Q: What is the target, and where does the binder sit?

A: It is a phage tail protein from Salmonella enterica, possibly just one domain. A 94-residue minibinder lies against its helices and a loop near its C-terminus. All structures and binding effects here are inferred by computation rather than observed.

Q: The target sequence is: MSSLKKALLSATPEAVPCHLLGIDAFIRRMSAMELIQYDEGISAAREKDDARATVMLSAGLILSAMVTDKGVPYAREDLPTEEEIAGKFDHGAIIDAVSKIQRCSYGTLEEAEKN

The starting binder is: GPKLPKLPGVAEVVRYTLDGYTAYEALDKDGRVVGLQIKPNDDPNAPPKEIKIDDFEKLDEAIELVKELIKEAKDNPIFRAFLKFILFQLELAQ

The predicted pose of the binder on its target:
């Protein structure tokens, strides 16, 4: 593997602090392709009125975004499954987590200048 | 880029710059959308609109405008994905 290719593919993302699913955790920003794939998957599931697929895609997005405080992804066995997430947390908690990950990925937080 | 007007109850502002547009989303302390502004980046031929949400009646107008923007963005999948995310946030605020 070329040194440039190795450097690009081995870089770790910035770890962004995020309170989600009742814990203080760290997330990474999703790539453009990941955001597009999520949108297409959710849209297809909603067209089919497939609520199970919608929940599983949302849980998958959440798990794929989880990183350590150094931006390192977790090994698969160190994370719950999508089914465990969907079984543990209510719909509102899952939607809130997905929203935070999407907002972090698409946007840049700016402080309000005045109340 | 320009800053959103100060609105009561704003705790955070999130800026989005995607494919020729800049958007600002103002959130209250509970994470609900209380303001949205979408502007073309400084391009004199840019399409349309600034959407400001400053009351409940304008939320319905913002939702309809974002739906129209989604239809217009068929050839731009990342911008469409972003607009669908925004639409969902507006619908949550209803």
């Amino acid at each position: 593997m070329s040194s440039l290719k190795k450097a690009l593919l081995s870089a770790t993302p910035e770890a962004v602090p995020c309170h989600l699913l009742g814990i203080d955790a760290f997330i990474r920003r999703m790539s453009a392709m990941e955001l597009i794939q999520y949108d297409e998957g959710i849209s297809a599931a909603r067209e089919k009125d497939d609520a199970r697929a919608t929940v599983m895609l949302s849980a998958g997005l959440i798990l794929s975004a989880m990183v350590t405080d150094k931006g390192v992804p977790y090994a698969r066995e160190d994370l719950p499954t999508e089914e465990e997430i969907a079984g543990k947390f209510d719909h509102g908690a899952i939607i809130d987590a997905v929203s935070k990950i999407q907002r972090c990925s698409y946007g840049t937080l700016e402080e309000a200048e005045k109340n | 880029g320009p800053k959103l007007p100060k609105l009561p109850g704003v705790a955070e502002v999130v800026r989005y710059t995607l494919d020729g547009y800049t958007a600002y989303e103002a959130l209250d302390k509970d994470g609900r959308v209380v303001g949205l502004q979408i502007k073309p980046n400084d391009d004199p031929n840019a399409p349309p609109k600034e959407i400001k949400i400053d009351d409940f009646e304008k939320l319905d107008e913002a939702i309809e405008l974002v739906k129209e923007l989604i239809k217009e963005a068929k050839d731009n999948p990342i911008f469409r994905a972003f607009l669908k995310f925004i639409l969902f946030q507006l619908e949550l605020a209803q």

Binder Phe82, in the second helix, rests on target Tyr106 and hydrogen-bonds to it through the backbone. What is expected from aspartate in place of Phe82?

A: Probably greatly diminished binding. No reliable bound arrangement emerges, perhaps because burying a negative charge against that ring is costly.

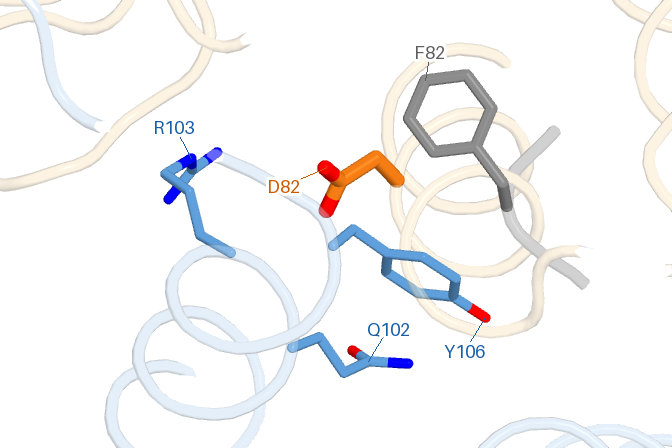
Aspartate in place of Phe82 is overlaid on the earlier pose, with the old side chain gray, the new orange, and target Gln102, Arg103 and Tyr106 blue. In every panel, a dashed line is a polar contact in that particular model; the text follows the consensus of the predictions, so the two can differ.

Q: Neighboring binder Ala81 touches target Asp39. Does asparagine in place of Ala81 tend to improve or spoil binding?

A: It tends to spoil predicted binding. Asparagine still meets Asp39, but binder Ile78, Phe82 and Lys84 each lose a contact, suggesting that its extra bulk unsettles the helix.

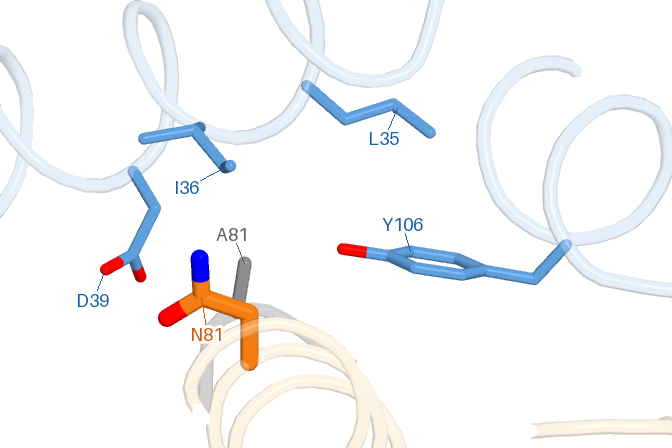
Asparagine in place of Ala81 appears with target Leu35, Asp39 and Tyr106.

Q: Binder Tyr16, on the first strand, lies against target Tyr106 and Gly107. Would isoleucine in place of Tyr16 give me a better binder?

A: No, a worse one is predicted. Isoleucine keeps Tyr106 but loses Gly107, probably covering less of this surface than a ring does.

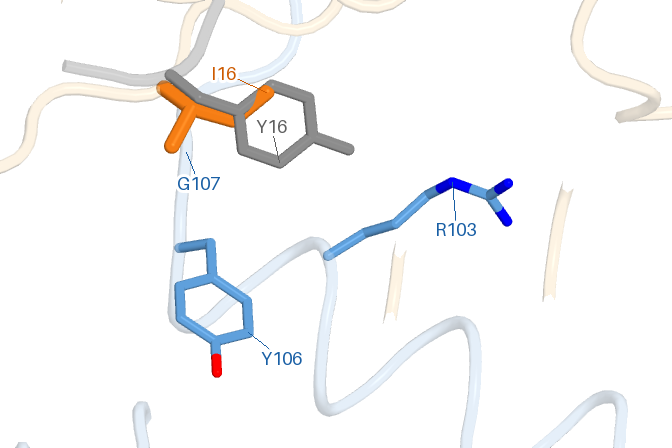
Isoleucine in place of Tyr16 appears with target Tyr106 and Gly107.

Q: In the binder's second helix, Phe85 nestles against target Gln102, Arg103 and Tyr106, while Ala81 meets Asp39. What happens with valine in place of both?

A: Binding probably deteriorates sharply, with no dependable complex modelled. Valine suits helices poorly and cannot match a ring's reach, but either replacement could be responsible.

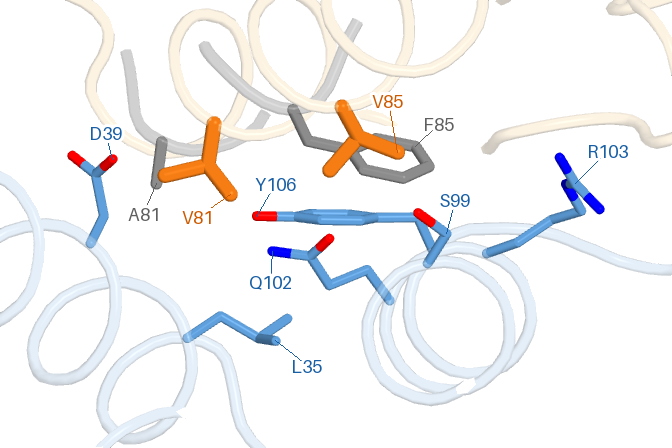
Valines in place of Ala81 and Phe85 appear with target Asp39, Gln102, Arg103 and Tyr106.

Q: What if we go with methionine in place of both that same Phe85 and Leu92, which only grazes target Ile95 and Ser99?

A: Predicted binding gets much weaker. Met85 keeps target Gln102 and Tyr106 but loses Arg103, and Met92 just brushes target His91. The missing flat ring may matter, though the two effects are not separated.

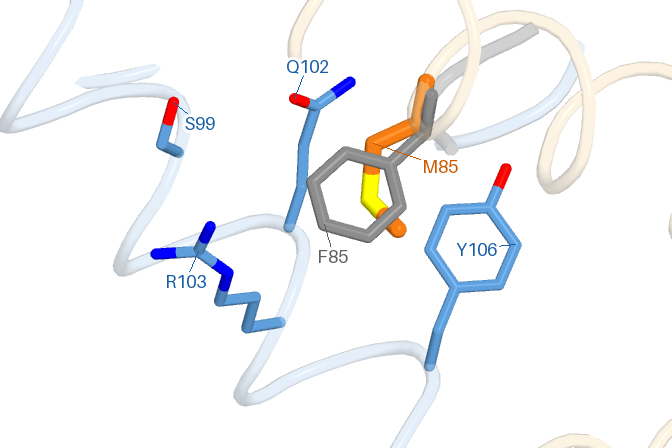
Methionine in place of Phe85 appears with target Gln102, Arg103 and Tyr106.

Q: Binder Val14, on the first strand, touches target Arg103 and Gly107. Judge tyrosine in place of Val14: does binding drop?

A: No, it is predicted to climb, and this mutant becomes the best design so far. Tyrosine contacts target Arg103, Thr108 and Leu109, plausibly bridging helix and loop with its broad ring. Binder Ala81 also gains a backbone hydrogen bond to target Tyr106.

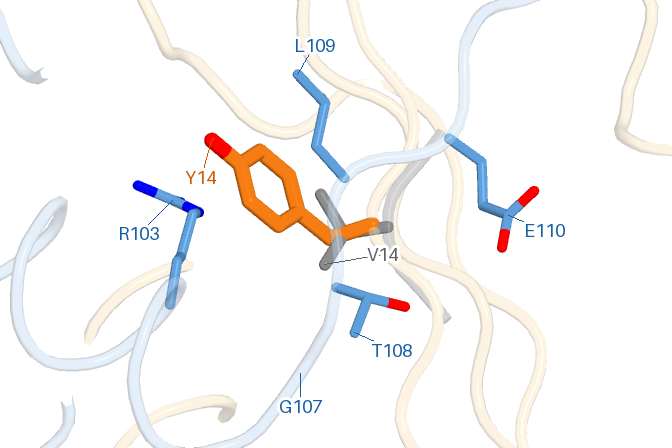
Tyrosine in place of Val14 appears with target Arg103, Thr108 and Leu109.

Q: Would I get a better binder with tryptophan in place of both that Tyr14 and Gln89, which hydrogen-bonds from the second helix to target Ser99 and Arg103?

A: No, a worse one than the best design so far is expected. Trp14 adds target Cys104 and Gly107, while Trp89 leans on Ile95 and Ser99 without those hydrogen bonds. Their loss may outweigh the extra packing, though neither replacement is tried alone.

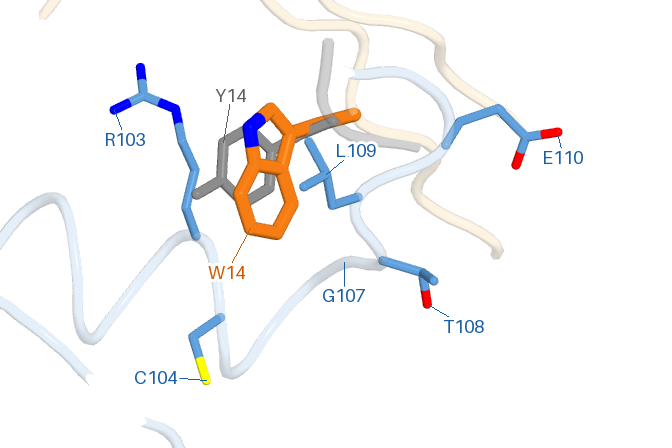
Tryptophan in place of Tyr14 appears with target Arg103, Cys104, Gly107 and Leu109.

Q: Binder Val13 pairs its backbone with that of target Glu110. What is the expected outcome of isoleucine in place of Val13?

A: Probably unchanged binding, so valine stays. Isoleucine keeps the pairing and adds packing and a backbone bond with target Glu111, to no evident benefit. Both side chains suit a strand.

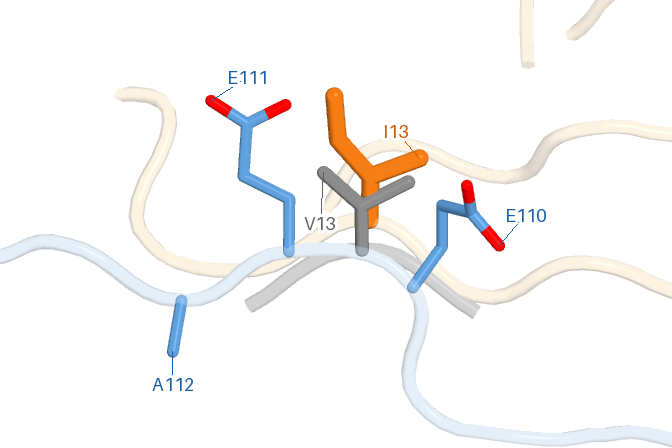
Isoleucine in place of Val13 appears with target Glu110 and Glu111.

Q: Binder Gly1 has no lasting target contact. Does serine in place of Gly1 help or hurt?

A: It seems to do neither in the predictions, and glycine stays. Serine finds no steady partner either, which probably explains it.

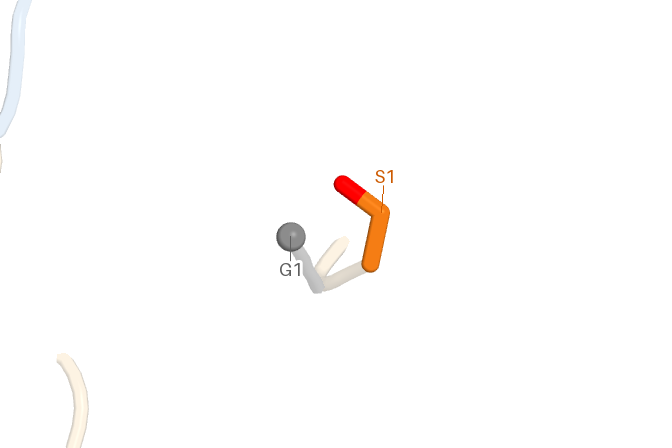
Serine in place of Gly1 appears with the old binder overlaid on the new pose and no target residue nearby.

Q: Binder Lys6, in a loop, has no steady target contact, whereas Phe85 meets target Gln102, Arg103 and Tyr106. What happens with threonine in place of Lys6 and arginine in place of Phe85?

A: Binding probably deteriorates severely, and the binder has no convincing placement. A positive charge beside target Arg103 is a plausible cause, although Thr6 may contribute.

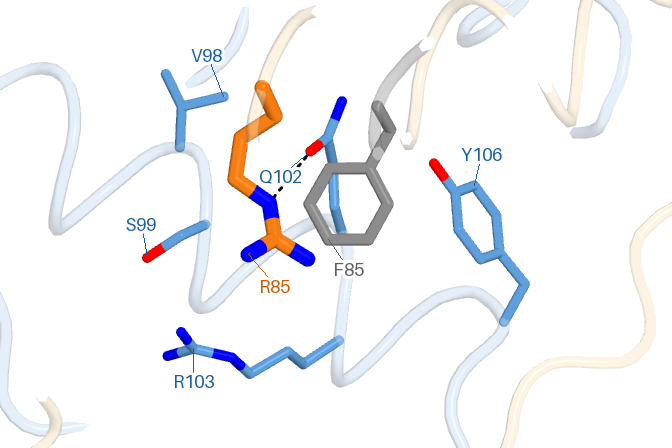
Arginine in place of Phe85 appears with target Gln102, Arg103 and Tyr106.

Q: Binder Lys84 forms a salt bridge with target Asp39 and a hydrogen bond with Ser43. What if we go with arginine in place of Lys84?

A: Predicted binding is roughly unchanged, so lysine stays. Arginine preserves both interactions, suggesting that either positive side chain serves. A new salt bridge from binder Arg80 to target Glu40 brings no clear gain.

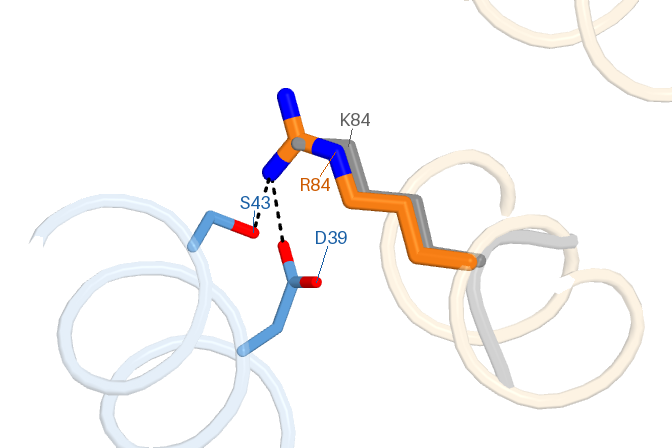
Arginine in place of Lys84 appears with target Asp39 and Ser43.

Q: Judge leucine in place of that Lys84, plus phenylalanine in place of Tyr14, which touches target Arg103, Thr108 and Leu109. Does binding drop?

A: Yes, predicted binding drops steeply. Phe14 keeps those three partners, while Leu84 touches target Asp39 and Ile42 without the salt bridge or hydrogen bond. That points toward position 84, without clearing Phe14.

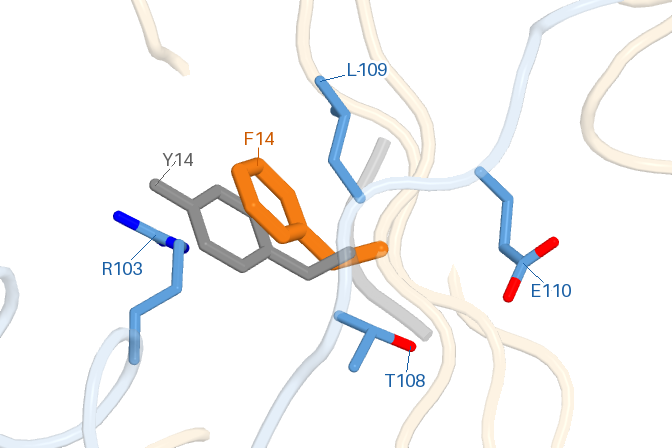
Phenylalanine in place of Tyr14 appears with target Arg103, Thr108 and Leu109.

Q: What is expected from lysine in place of that same Tyr14, with valine in place of Leu18, a loop residue that skims target Tyr106?

A: Probably diminished binding. Val18 remains peripheral, and Lys14 keeps only target Leu109. Trading a ring for a positive charge near target Arg103 is the likelier cause, though it is not isolated.

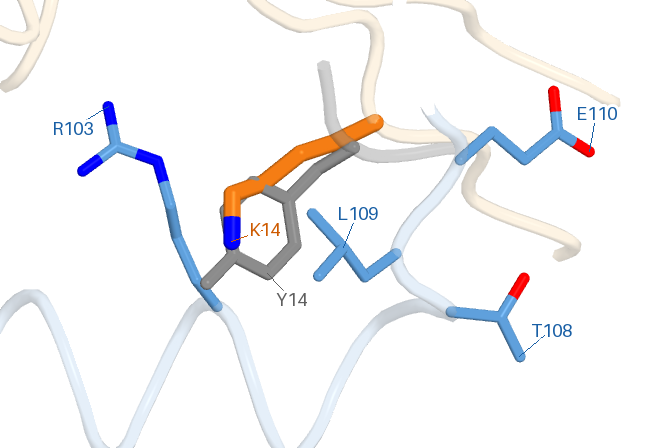
Lysine in place of Tyr14 appears with target Arg103, Thr108 and Leu109.

Q: Binder Phe85 and Gln89 both meet target Arg103, among other partners. Does arginine in place of Phe85 with asparagine in place of Gln89 improve or spoil binding?

A: It is predicted to spoil it badly. Arg85 touches target Ser99 and Gln102 but brings like charge close to Arg103, and the shorter Asn89 bonds only to Ser99. Repulsion and lost contacts may both contribute.

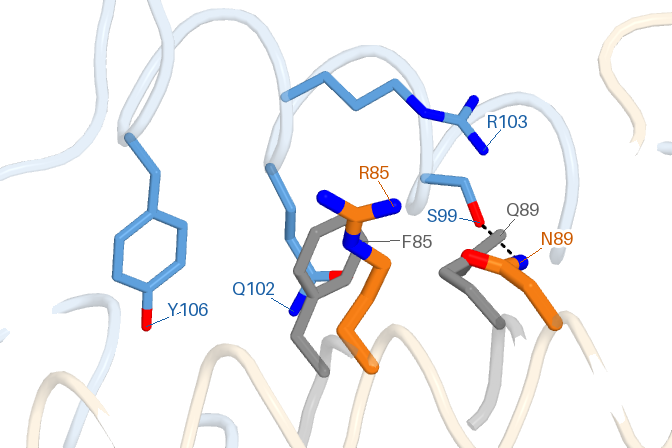
Arginine in place of Phe85 and asparagine in place of Gln89 appear with target Ser99, Gln102 and Arg103.

Q: Binder Arg15 hydrogen-bonds to target Thr108 and salt-bridges Glu110, while binder Ile78 covers target Ala32, Leu35 and Ile36. Would valine in place of Arg15 and leucine in place of Ile78 give a better binder?

A: No, an equivalent one is predicted, so this mutant is set aside. Leu78 covers the same hydrophobic patch. Val15 loses the salt bridge but touches both partners and keeps the backbone bond to Thr108, which may matter more than charge.

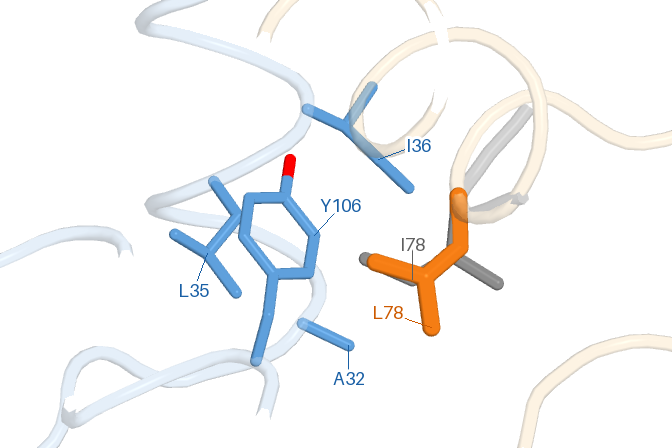
Leucine in place of Ile78 appears with target Ala32, Leu35 and Ile36.

Q: What happens with leucine in place of Ile78 on that patch, plus asparagine in place of Phe82, which rests on target Tyr106?

A: Predicted binding improves, and both join Tyr14 in the best design so far. Leu78 keeps the patch, and Asn82 touches Tyr106 without the backbone bond. Binder Tyr14, Arg15 and Phe85 gain packing against target Gly107, Thr108 and Ser99 respectively, suggesting a closer fit. Leucine's earlier pairing brings no gain, which hints at asparagine, but only the pair can be credited.

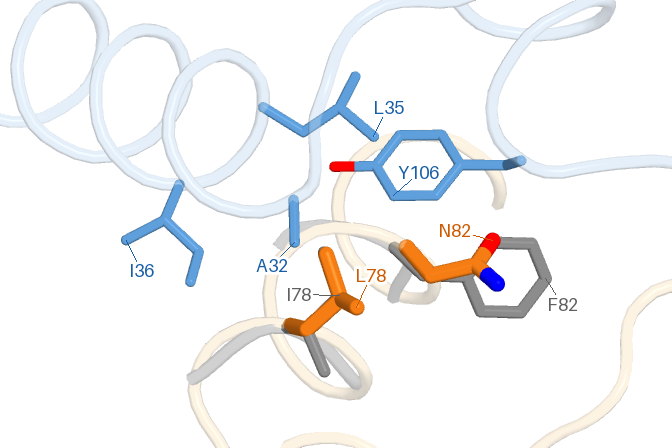
Leucine in place of Ile78 and asparagine in place of Phe82 appear with target Ala32, Leu35, Ile36 and Tyr106.

Q: Judge alanine in place of Lys6, the binder loop residue with no stable target partner. Does binding drop?

A: Yes, it is predicted to drop, so lysine stays. Alanine makes no steady contact either, leaving the result unexplained by the interface.

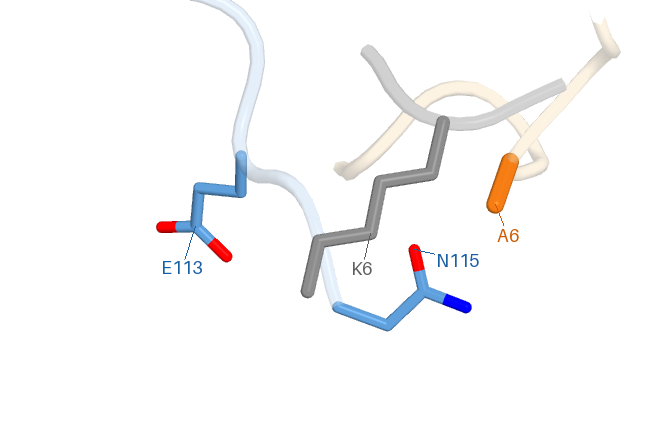
Alanine in place of Lys6 appears with target Glu113 and Asn115.

Q: Which design is best overall?

A: The one with tyrosine in place of Val14, leucine in place of Ile78 and asparagine in place of Phe82. It is predicted to bind better than the start, with a confidently modelled interface.

Its sequence is: GPKLPKLPGVAEVYRYTLDGYTAYEALDKDGRVVGLQIKPNDDPNAPPKEIKIDDFEKLDEAIELVKELIKEAKDNPLFRANLKFILFQLELAQ

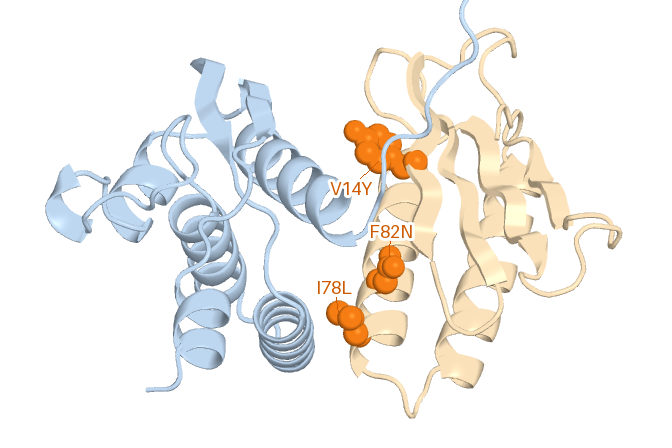
The final complex shows the target in pale blue and the binder in pale orange, with binder Tyr14, Leu78 and Asn82 as orange spheres.

Q: What does this target want from a binder?

A: The predictions favor a strand whose backbone pairs with target Glu110 and Thr108 at binder positions 13 and 15, where side chains have some latitude. Tyrosines at 14 and 16 cover target Arg103 and the stretch from Tyr106 to Leu109.

On the binder's helix, they favor leucine or isoleucine at 78 for the hydrophobic patch, small alanine at 81, and an uncharged residue at 82, with asparagine doing best alongside Leu78. They also favor a positive charge at 84 for target Asp39, phenylalanine at 85 against target Arg103 and Tyr106, and hydrogen-bonding glutamine at 89.

They argue against aspartate at 82, asparagine at 81, isoleucine at 16 and alanine at 6. Less directly, through paired replacements, they warn against losing the ring at 85, removing the charge at 84, or putting a positive side chain at 14 or 85, beside target Arg103.